Client: The target is a YCII-related domain-containing protein from Burkholderiales, possibly just one domain of it, and the design is an 88-residue minibinder.

Target: MTITYYLLRTENAAVGDGPYFGNDGQGEVTLSATPSEAQRFATLEAAEDQAKLLHEKFGKVEIEVRNTAAS

Starting design: MSNLSEGLRVSPKAFAQHKRRVLRQLRRRRREAGGDDSEVRREIERVRGNIEEFLREVEADPERVKRNQRNLGELRRLVNELEELLRQ

Co-folded model of the target and the binder:
Amino acid sequence: MTITYYLLRTENAAVGDGPYFGNDGQGEVTLSATPSEAQRFATLEAAEDQAKLLHEKFGKVEIEVRNTAAS
Amino acid sequence: MSNLSEGLRVSPKAFAQHKRRVLRQLRRRRREAGGDDSEVRREIERVRGNIEEFLREVEADPERVKRNQRNLGELRRLVNELEELLRQ
């Protein structure tokens, strides 16, 4: 019933306002103000792994937990 | 042809947009610090090094350079602005 997934956003970004980390069609990490364009992670571990990889270039990366009801 | 097939690649556009925002925050923090700005200056140096390292990564790949000339120019401008901020 409830689906949990994880988004990554830059430090000091407000929840819902981004910018969020996504990917373009060429496999490069992008930033978008729109959470619908963000890369979704199914597990916290996957999100944490990506956040570690991003740290060298972007500093602290915040993990945002989302829960949605199946509609 | 590419030795980044397993690694995470970051769009120079996204990186530059983020660092421009960081620079604006550093300018504000510098103004608000008053007399003791040593922590802000250390952070300015760290950010400059971070940008310079990214520039070297992109410049090692001629295809990325060709696609990103505008964004590389912005990154070089950010480095210059950070250096100017350190001289103040």
């Amino acid at each position: 019933m409830t689906i949990t997934y994880y988004l990554l956003r830059t430090e000091n970004a407000a929840v819902g306002d981004g910018p969020y980390f996504g990917n373009d069609g060429q496999g490069e990490v992008t930033l978008s103000a729109t959470p619908s364009e963000a890369q979704r992670f199914a597990t916290l571990e996957a999100a944490e792994d990506q956040a570690k990889l991003l740290h060298e270039k972007f500093g602290k990366v915040e993990i945002e937990v989302r829960n949605t009801a199946a509609s | 042809m590419s030795n980044l097939s397993e690694g995470l690649r970051v769009s120079p556009k996204a990186f530059a947009q983020h660092k421009r925002r960081v620079l604006r925050q550093l300018r504000r923090r510098r103004r608000e610090a008053g007399g003791d700005d040593s922590e802000v200056r250390r952070e300015i140096e760290r950010v400059r090094g971070n940008i310079e390292e990214f520039l070297r990564e992109v410049e090692a790949d001629p295809e990325r350079v060709k696609r990103n000339q505008r964004n590389l120019g912005e990154l070089r401008r950010l480095v210059n602005e950070l250096e100017e901020l350190l001289r103040q």

How does the binder sit?

Consultant: All structures and outcomes here are model predictions, not experimental results. A binder loop runs along a target strand, with R9 and S11 making backbone hydrogen bonds to target V29. Binder L8 nestles among target V29, Q50, L53 and L54, and V10 lies against target K57 and F58.

On the binder's first helix, A14 meets target T30 and L31, H18 meets target T10 and F58, and F15 and K19 reach target K57. From the second helix, F54 leans on that lysine and E57 pairs with its charge. Binder R9, R64 and R67 form salt bridges with target E28.

Client: Does the binder edit E57→Y enhance predicted affinity over the starting design, our incumbent?

Consultant: No, it is greatly diminished. The glutamate pairs with target K57, whereas the mutant cannot be placed reliably on the target. Tyrosine brings bulk and no charge, so the lost salt bridge is a plausible cause.

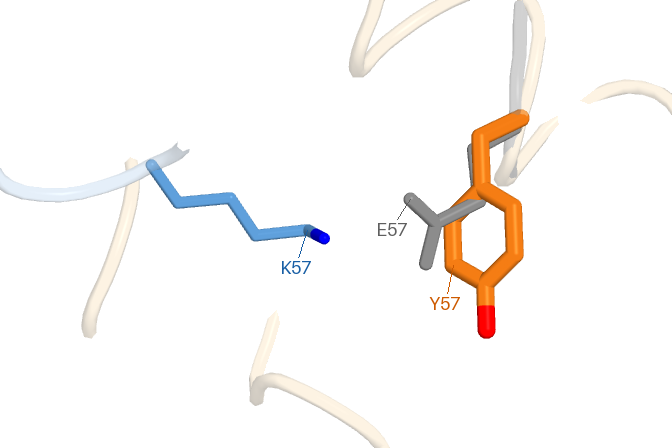
E57→Y near target K57, laid onto the earlier design's pose, with the old side chain gray, the new one orange and target residues blue. Here and below, any dashes link polar atoms that lie close in one sampled model; the text goes by what most predictions agree on, which may be fewer bonds.

Client: Is it correct to say that V10→Y is predicted to outperform the incumbent?

Consultant: No, it underperforms. The tyrosine keeps valine's contacts with target K57 and F58 and adds V29, but binder F54 loses touch with K57. The ring may crowd a space that valine already fills well.

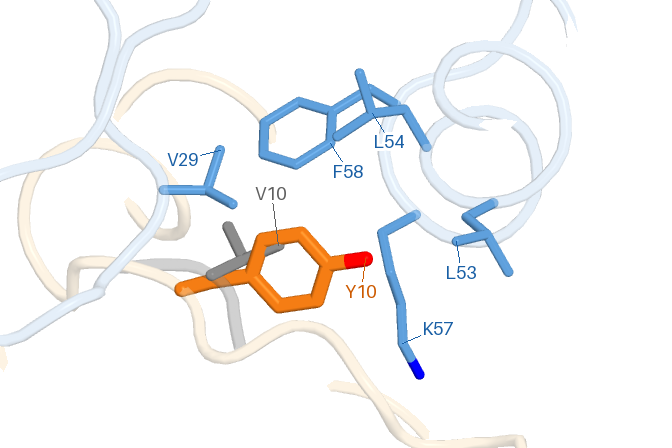
V10→Y with target V29, L53, L54, K57 and F58.

Client: Evaluate S11→A against the incumbent.

Consultant: It probably outperforms it, and becomes the new incumbent. Both residues make the same backbone hydrogen bond to target V29, so the contacts don't explain the gain. Perhaps a methyl group is easier to bury against the strand than a hydroxyl.

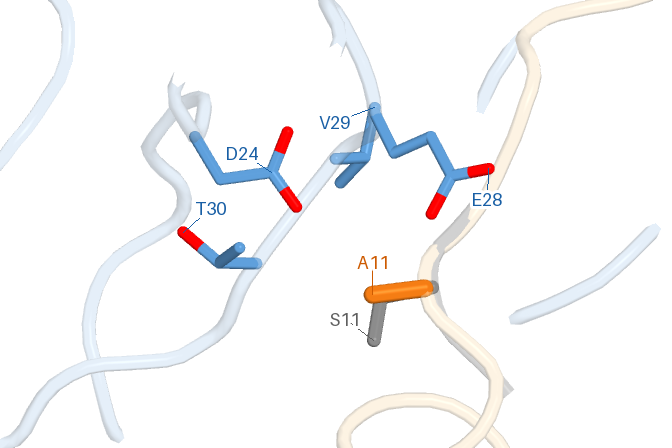
S11→A with target D24, E28, V29 and T30.

Client: Does F15→V + Q17→Y + N50→S show enhanced predicted affinity?

Consultant: No, it is comparable, and the incumbent stays. Binder V15 only grazes target K57, where phenylalanine rested firmly. Y17 lies against target P19 and L31, where glutamine just brushed L31. Binder S50 comes faintly within reach of target E56, and binder A14 gains F58. Gains and losses may cancel.

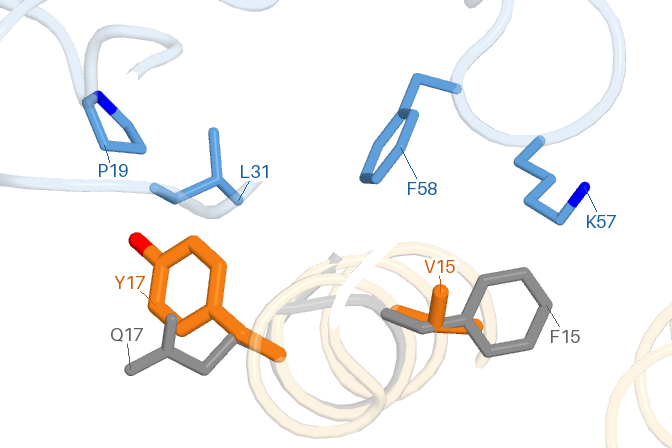
F15→V and Q17→Y with target P19, L31, K57 and F58.

Client: Should we expect A14→E to outperform the incumbent?

Consultant: No, it is predicted to underperform badly. The alanine sits against target T30 and L31, and with glutamate no dependable binding arrangement emerges. This snug, largely nonpolar spot probably has no room for a longer, charged side chain.

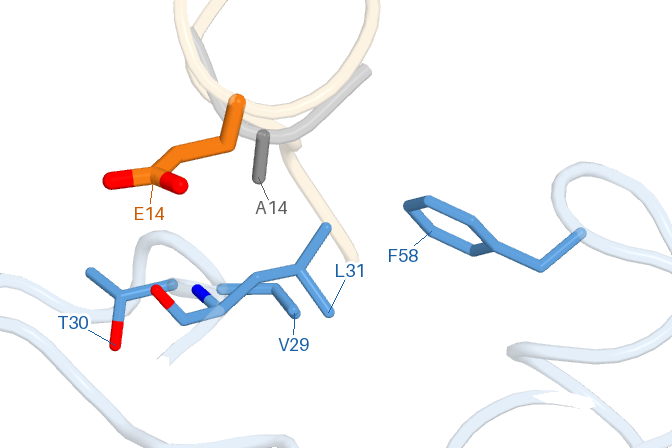
A14→E with target V29, T30, L31 and F58.

Client: How does V10→F + A11→M + F54→Y compare?

Consultant: It probably falls far below the incumbent. The model cannot settle on a complex. All the edits enlarge side chains, either in the loop along target V29 or beside target K57. Crowding would fit the earlier result with tyrosine at position 10, but no single edit can be blamed.

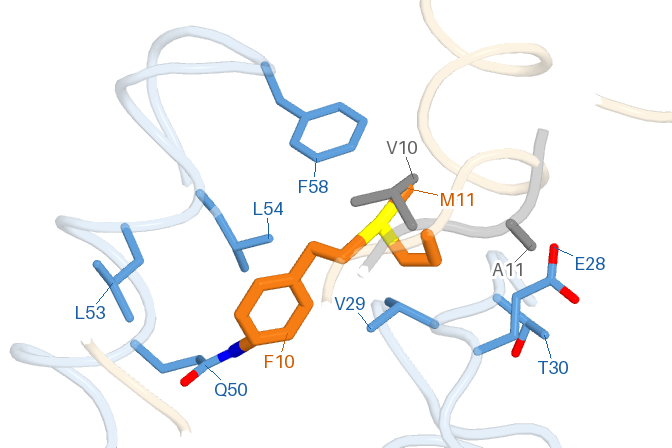
V10→F and A11→M with target E28, V29, T30, Q50, L53, L54 and F58.

Client: Is affinity predicted to rise with Q25→R?

Consultant: No, it is comparable, so the edit is not kept. The glutamine has no lasting contact, and the arginine merely skims target E11 and N12. This part of the first helix seems too peripheral for the charge to matter.

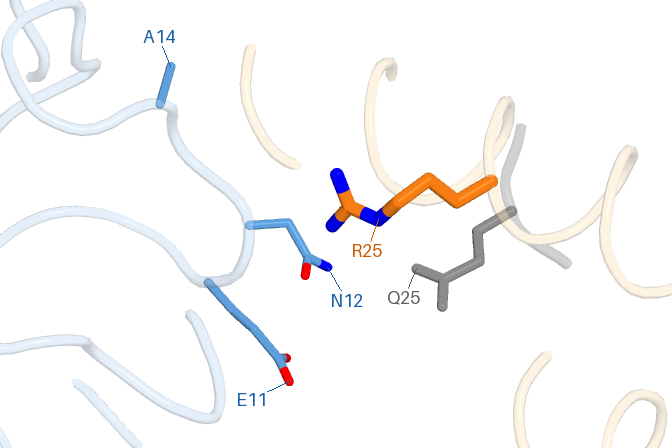
Q25→R with target E11, N12 and A14.

Client: Is L8→Y + P12→E + R21→I predicted to beat the incumbent?

Consultant: No, it underperforms by a wide margin, and its placement is uncertain. Tyrosine may be too large for leucine's niche by target V29 and L54, while E12 puts an acid where proline brushed the acidic target E28. Binder R21 had only glancing contacts, with target T10, D17 and P19. The effects can't be separated.

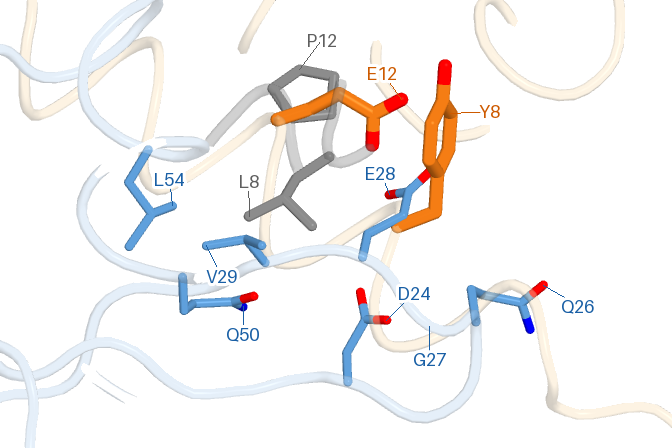
L8→Y and P12→E, laid onto the earlier design's pose, with target D24, Q26, G27, E28, V29, Q50 and L54.

Client: Evaluate L8→Q + F54→L + E57→D.

Consultant: It probably underperforms the incumbent. Binder Q8 hydrogen-bonds to target Q50 but gives up leucine's nonpolar contacts. The shorter binder L54 and D57 both lose hold of target K57, although F15 gains target F58. Aspartate keeps the charge but apparently lacks the reach.

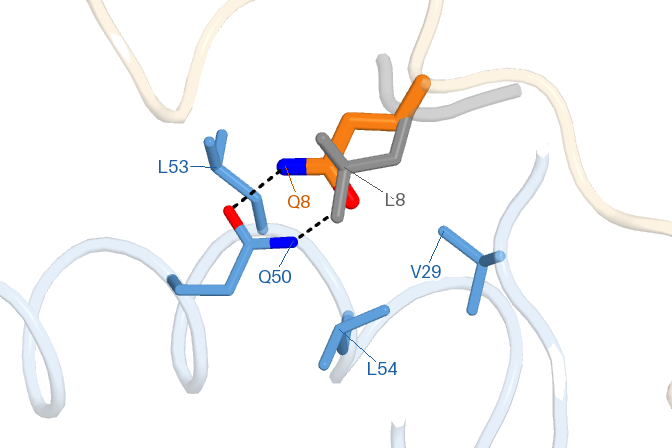
L8→Q with target V29, Q50, L53 and L54.

Client: Does L8→D + A14→L + K19→V enhance predicted affinity?

Consultant: No, it is sharply diminished, with no trustworthy picture of the complex. Aspartate brings charge to leucine's oily niche, leucine adds bulk against target T30 and L31, and valine cannot make lysine's side-chain hydrogen bond to the backbone of target K57. Any of these could contribute.

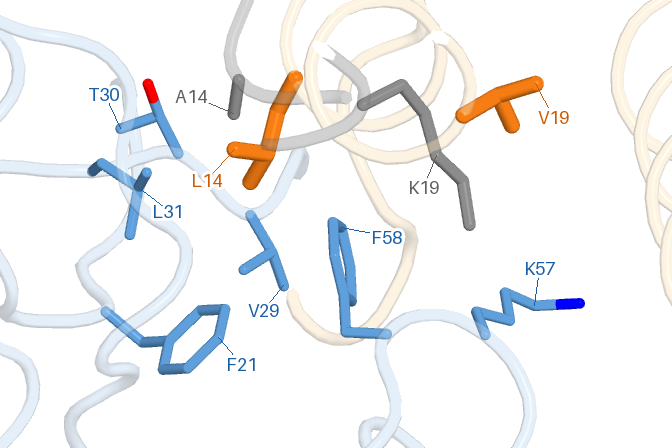
A14→L and K19→V with target F21, V29, T30, L31, K57 and F58.

Client: Would L8→N + R64→L be expected to outperform the incumbent?

Consultant: No, it is predicted to do far worse, and the binder finds no convincing seat. Asparagine is a polar substitute beside target V29, L53 and L54, and leucine on the third helix cannot keep arginine's salt bridge to target E28. Either loss, or both, may be responsible.

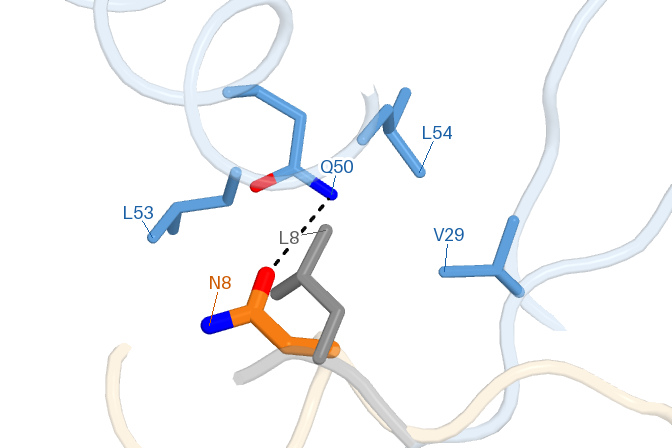
L8→N with target V29, Q50, L53 and L54.

Client: Assess F54→E against the incumbent.

Consultant: It probably matches it, and is not carried forward. Like phenylalanine, the glutamate lies along target K57, and it adds a salt bridge; binder R9 also settles against target E28. Lysine offers both a hydrocarbon stem and a charged tip, which may be why either partner serves.

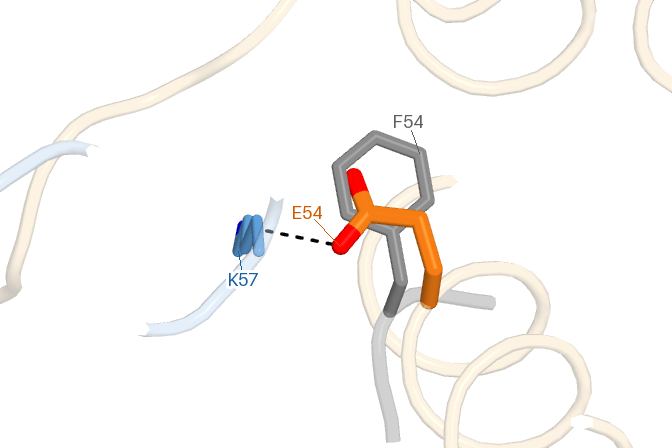
F54→E with target K57.

Client: Does Q17→A + R21→A + E39→G show enhanced predicted affinity?

Consultant: Yes, and this mutant becomes the incumbent. Binder A17 now rests against target D17, and A21 against target N12 and A13, where the longer residues made only fleeting contacts. Binder V22 also meets target N12, whose backbone hydrogen-bonds to binder H18. Trimming may let the helix and this target loop draw together. Position 39 stays out of contact, but the credit belongs to the set.

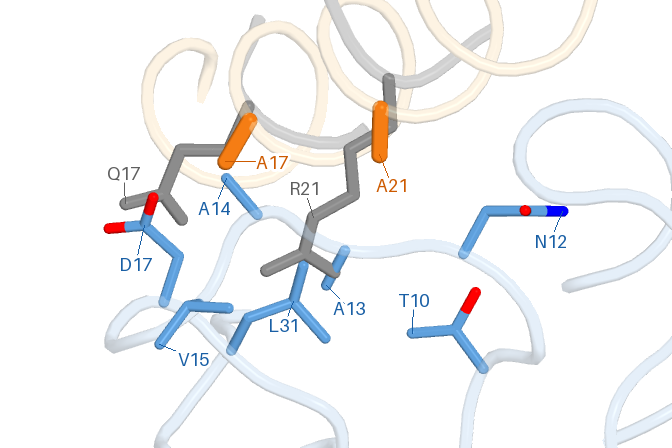
R21→A and Q17→A with target T10, N12, A13, A14, V15, D17 and L31.

Client: Is it correct that L8→V is predicted to outperform the incumbent?

Consultant: No, performance is on par, and leucine stays. Valine holds target V29 and L53 while letting go of Q50 and L54. A smaller nonpolar side chain apparently covers enough of the patch.

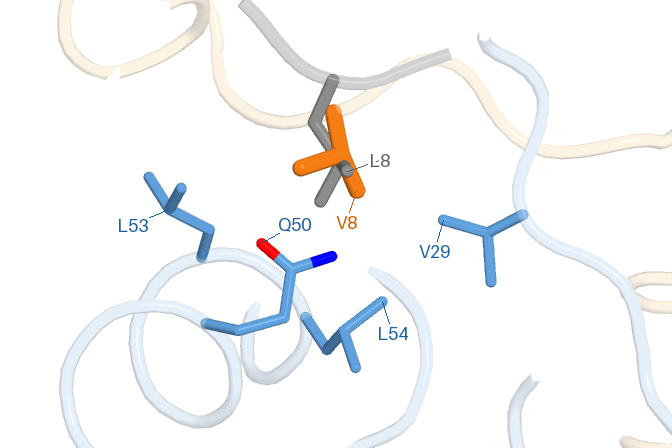
L8→V with target V29, Q50, L53 and L54.

Client: Evaluate A17→R.

Consultant: It probably underperforms the incumbent. Alanine touches target D17, but arginine makes no stable contact despite the opposite charge. Binder A21 and V22 also part from target N12, and A21 from target A13. The long side chain may hold that loop away.

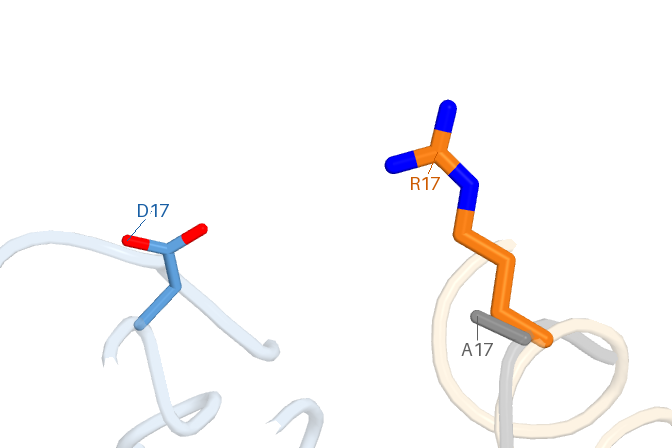
A17→R with target D17.

Client: Does F15→Y + A17→K raise predicted affinity?

Consultant: No, it is diminished. Tyrosine keeps phenylalanine's contact with target K57, but lysine loses target D17. Binder H18 and A21 release the target's N12 loop, while R67 gains target Q26. The resemblance to the arginine mutant points toward position 17, though the tyrosine isn't cleared.

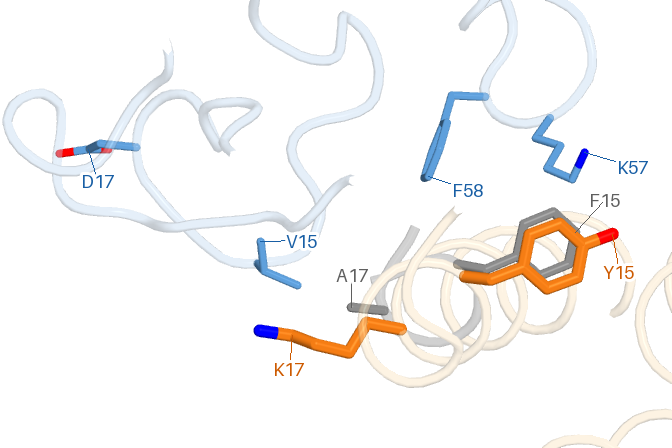
A17→K and F15→Y with target V15, D17, K57 and F58.

Client: Is K13→R + K19→E expected to outperform the incumbent?

Consultant: Yes, it is predicted to, and it takes over as incumbent. Binder K13 had no regular partner, whereas R13 lies against target D17 and forms a salt bridge. E19 gives up the hydrogen bond to the backbone of target K57 and only brushes that residue. Binder H18 and A21 trade the N12 and A13 contacts for target T10 and V15. The new salt bridge is an appealing explanation, but removing a positive charge near target K57 could also help.

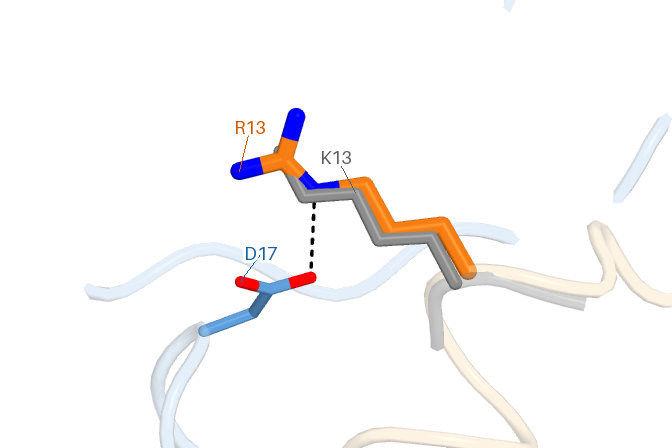
K13→R with target D17.

Client: How does L8→V + A11→S + A21→R fare?

Consultant: It probably underperforms the incumbent by a long way. V8 loses target L54, S11 keeps the backbone bond and adds target T30, and R21 exchanges target V15 for N12 and A14. Binder R9 loses its salt bridge to target E28, and R13 fits less closely against target D17. Valine alone was tolerated earlier, so suspicion falls on the restored serine and arginine, or on the combination.

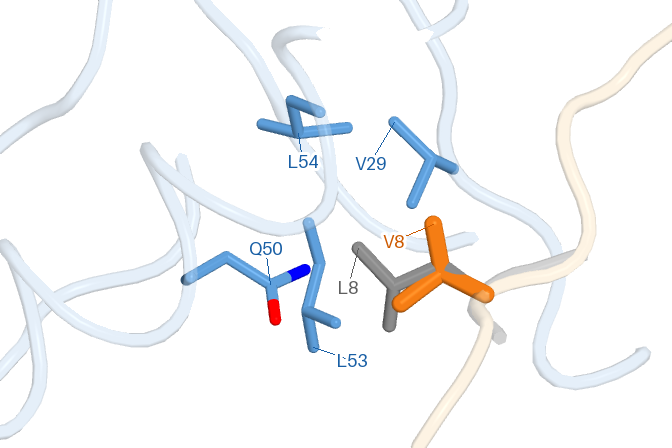
L8→V with target V29, Q50, L53 and L54.

Client: Does V10→R + F15→V + E53→D enhance predicted affinity?

Consultant: No, it is greatly diminished, and the binder shifts. R10 still touches target K57 and F58 but sets a positive charge beside that lysine. Binder V15 loses K57, H18 loses target T10 and its hydrogen bond to F58, and F54 loses K57 too. Binder D53 withdraws from the like-charged target E56, evidently without making up the difference. Repulsion at position 10 is plausible, though not isolated.

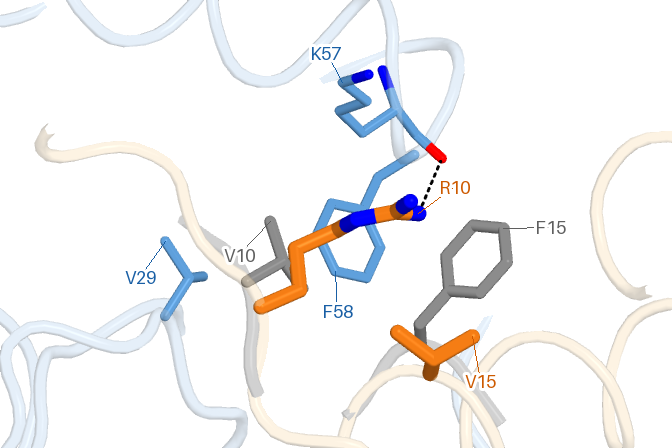
V10→R and F15→V with target V29, K57 and F58.

Client: Which design comes out best overall?

Consultant: The one carrying S11→A + K13→R + Q17→A + K19→E + R21→A + E39→G. It is predicted to bind far better than the starting design, with a confidently modelled interface.

Final design: MSNLSEGLRVAPRAFAAHERAVLRQLRRRRREAGGDDSGVRREIERVRGNIEEFLREVEADPERVKRNQRNLGELRRLVNELEELLRQ

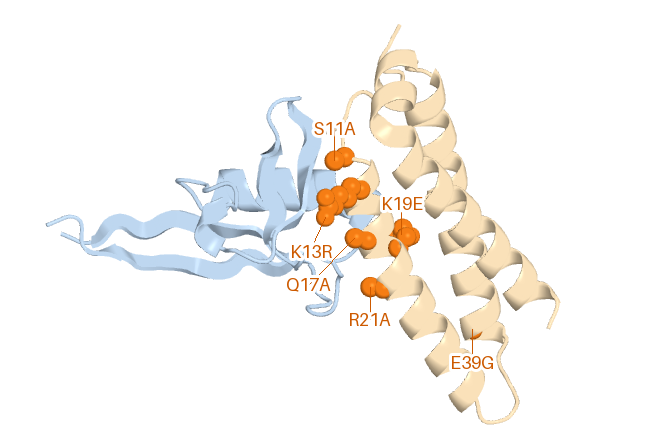
The whole final complex, with the target pale blue, the binder pale orange and side chains that differ from the start as orange spheres.

Client: What does this target want from a binder?

Consultant: The predictions favor a loop whose backbone pairs with target V29 through binder positions 9 and 11, with modest nonpolar side chains around it. That means leucine or valine at 8, valine at 10 and alanine at 11, followed by alanine at 14 against target T30 and L31. Mutants with larger or more polar residues at these positions fare worse, though many carry other edits too.

Around that core, they favor complementary charge: binder R9, R64 and R67 for target E28, R13 for target D17, and E57 for target K57. That lysine accepts phenylalanine or glutamate at binder position 54. The best design also keeps F15 against target K57 and H18 against target T10, V15 and F58, with alanines at 17 and 21 fitting close to the target's loop.

The things to avoid are bulk or positive charge at binder position 10, an acid at 14, long basic residues at 17, and giving up the glutamate at 57. An opposite charge nearby is not enough, since it seems to help only from a position where the side chain can pair without displacing its neighbors.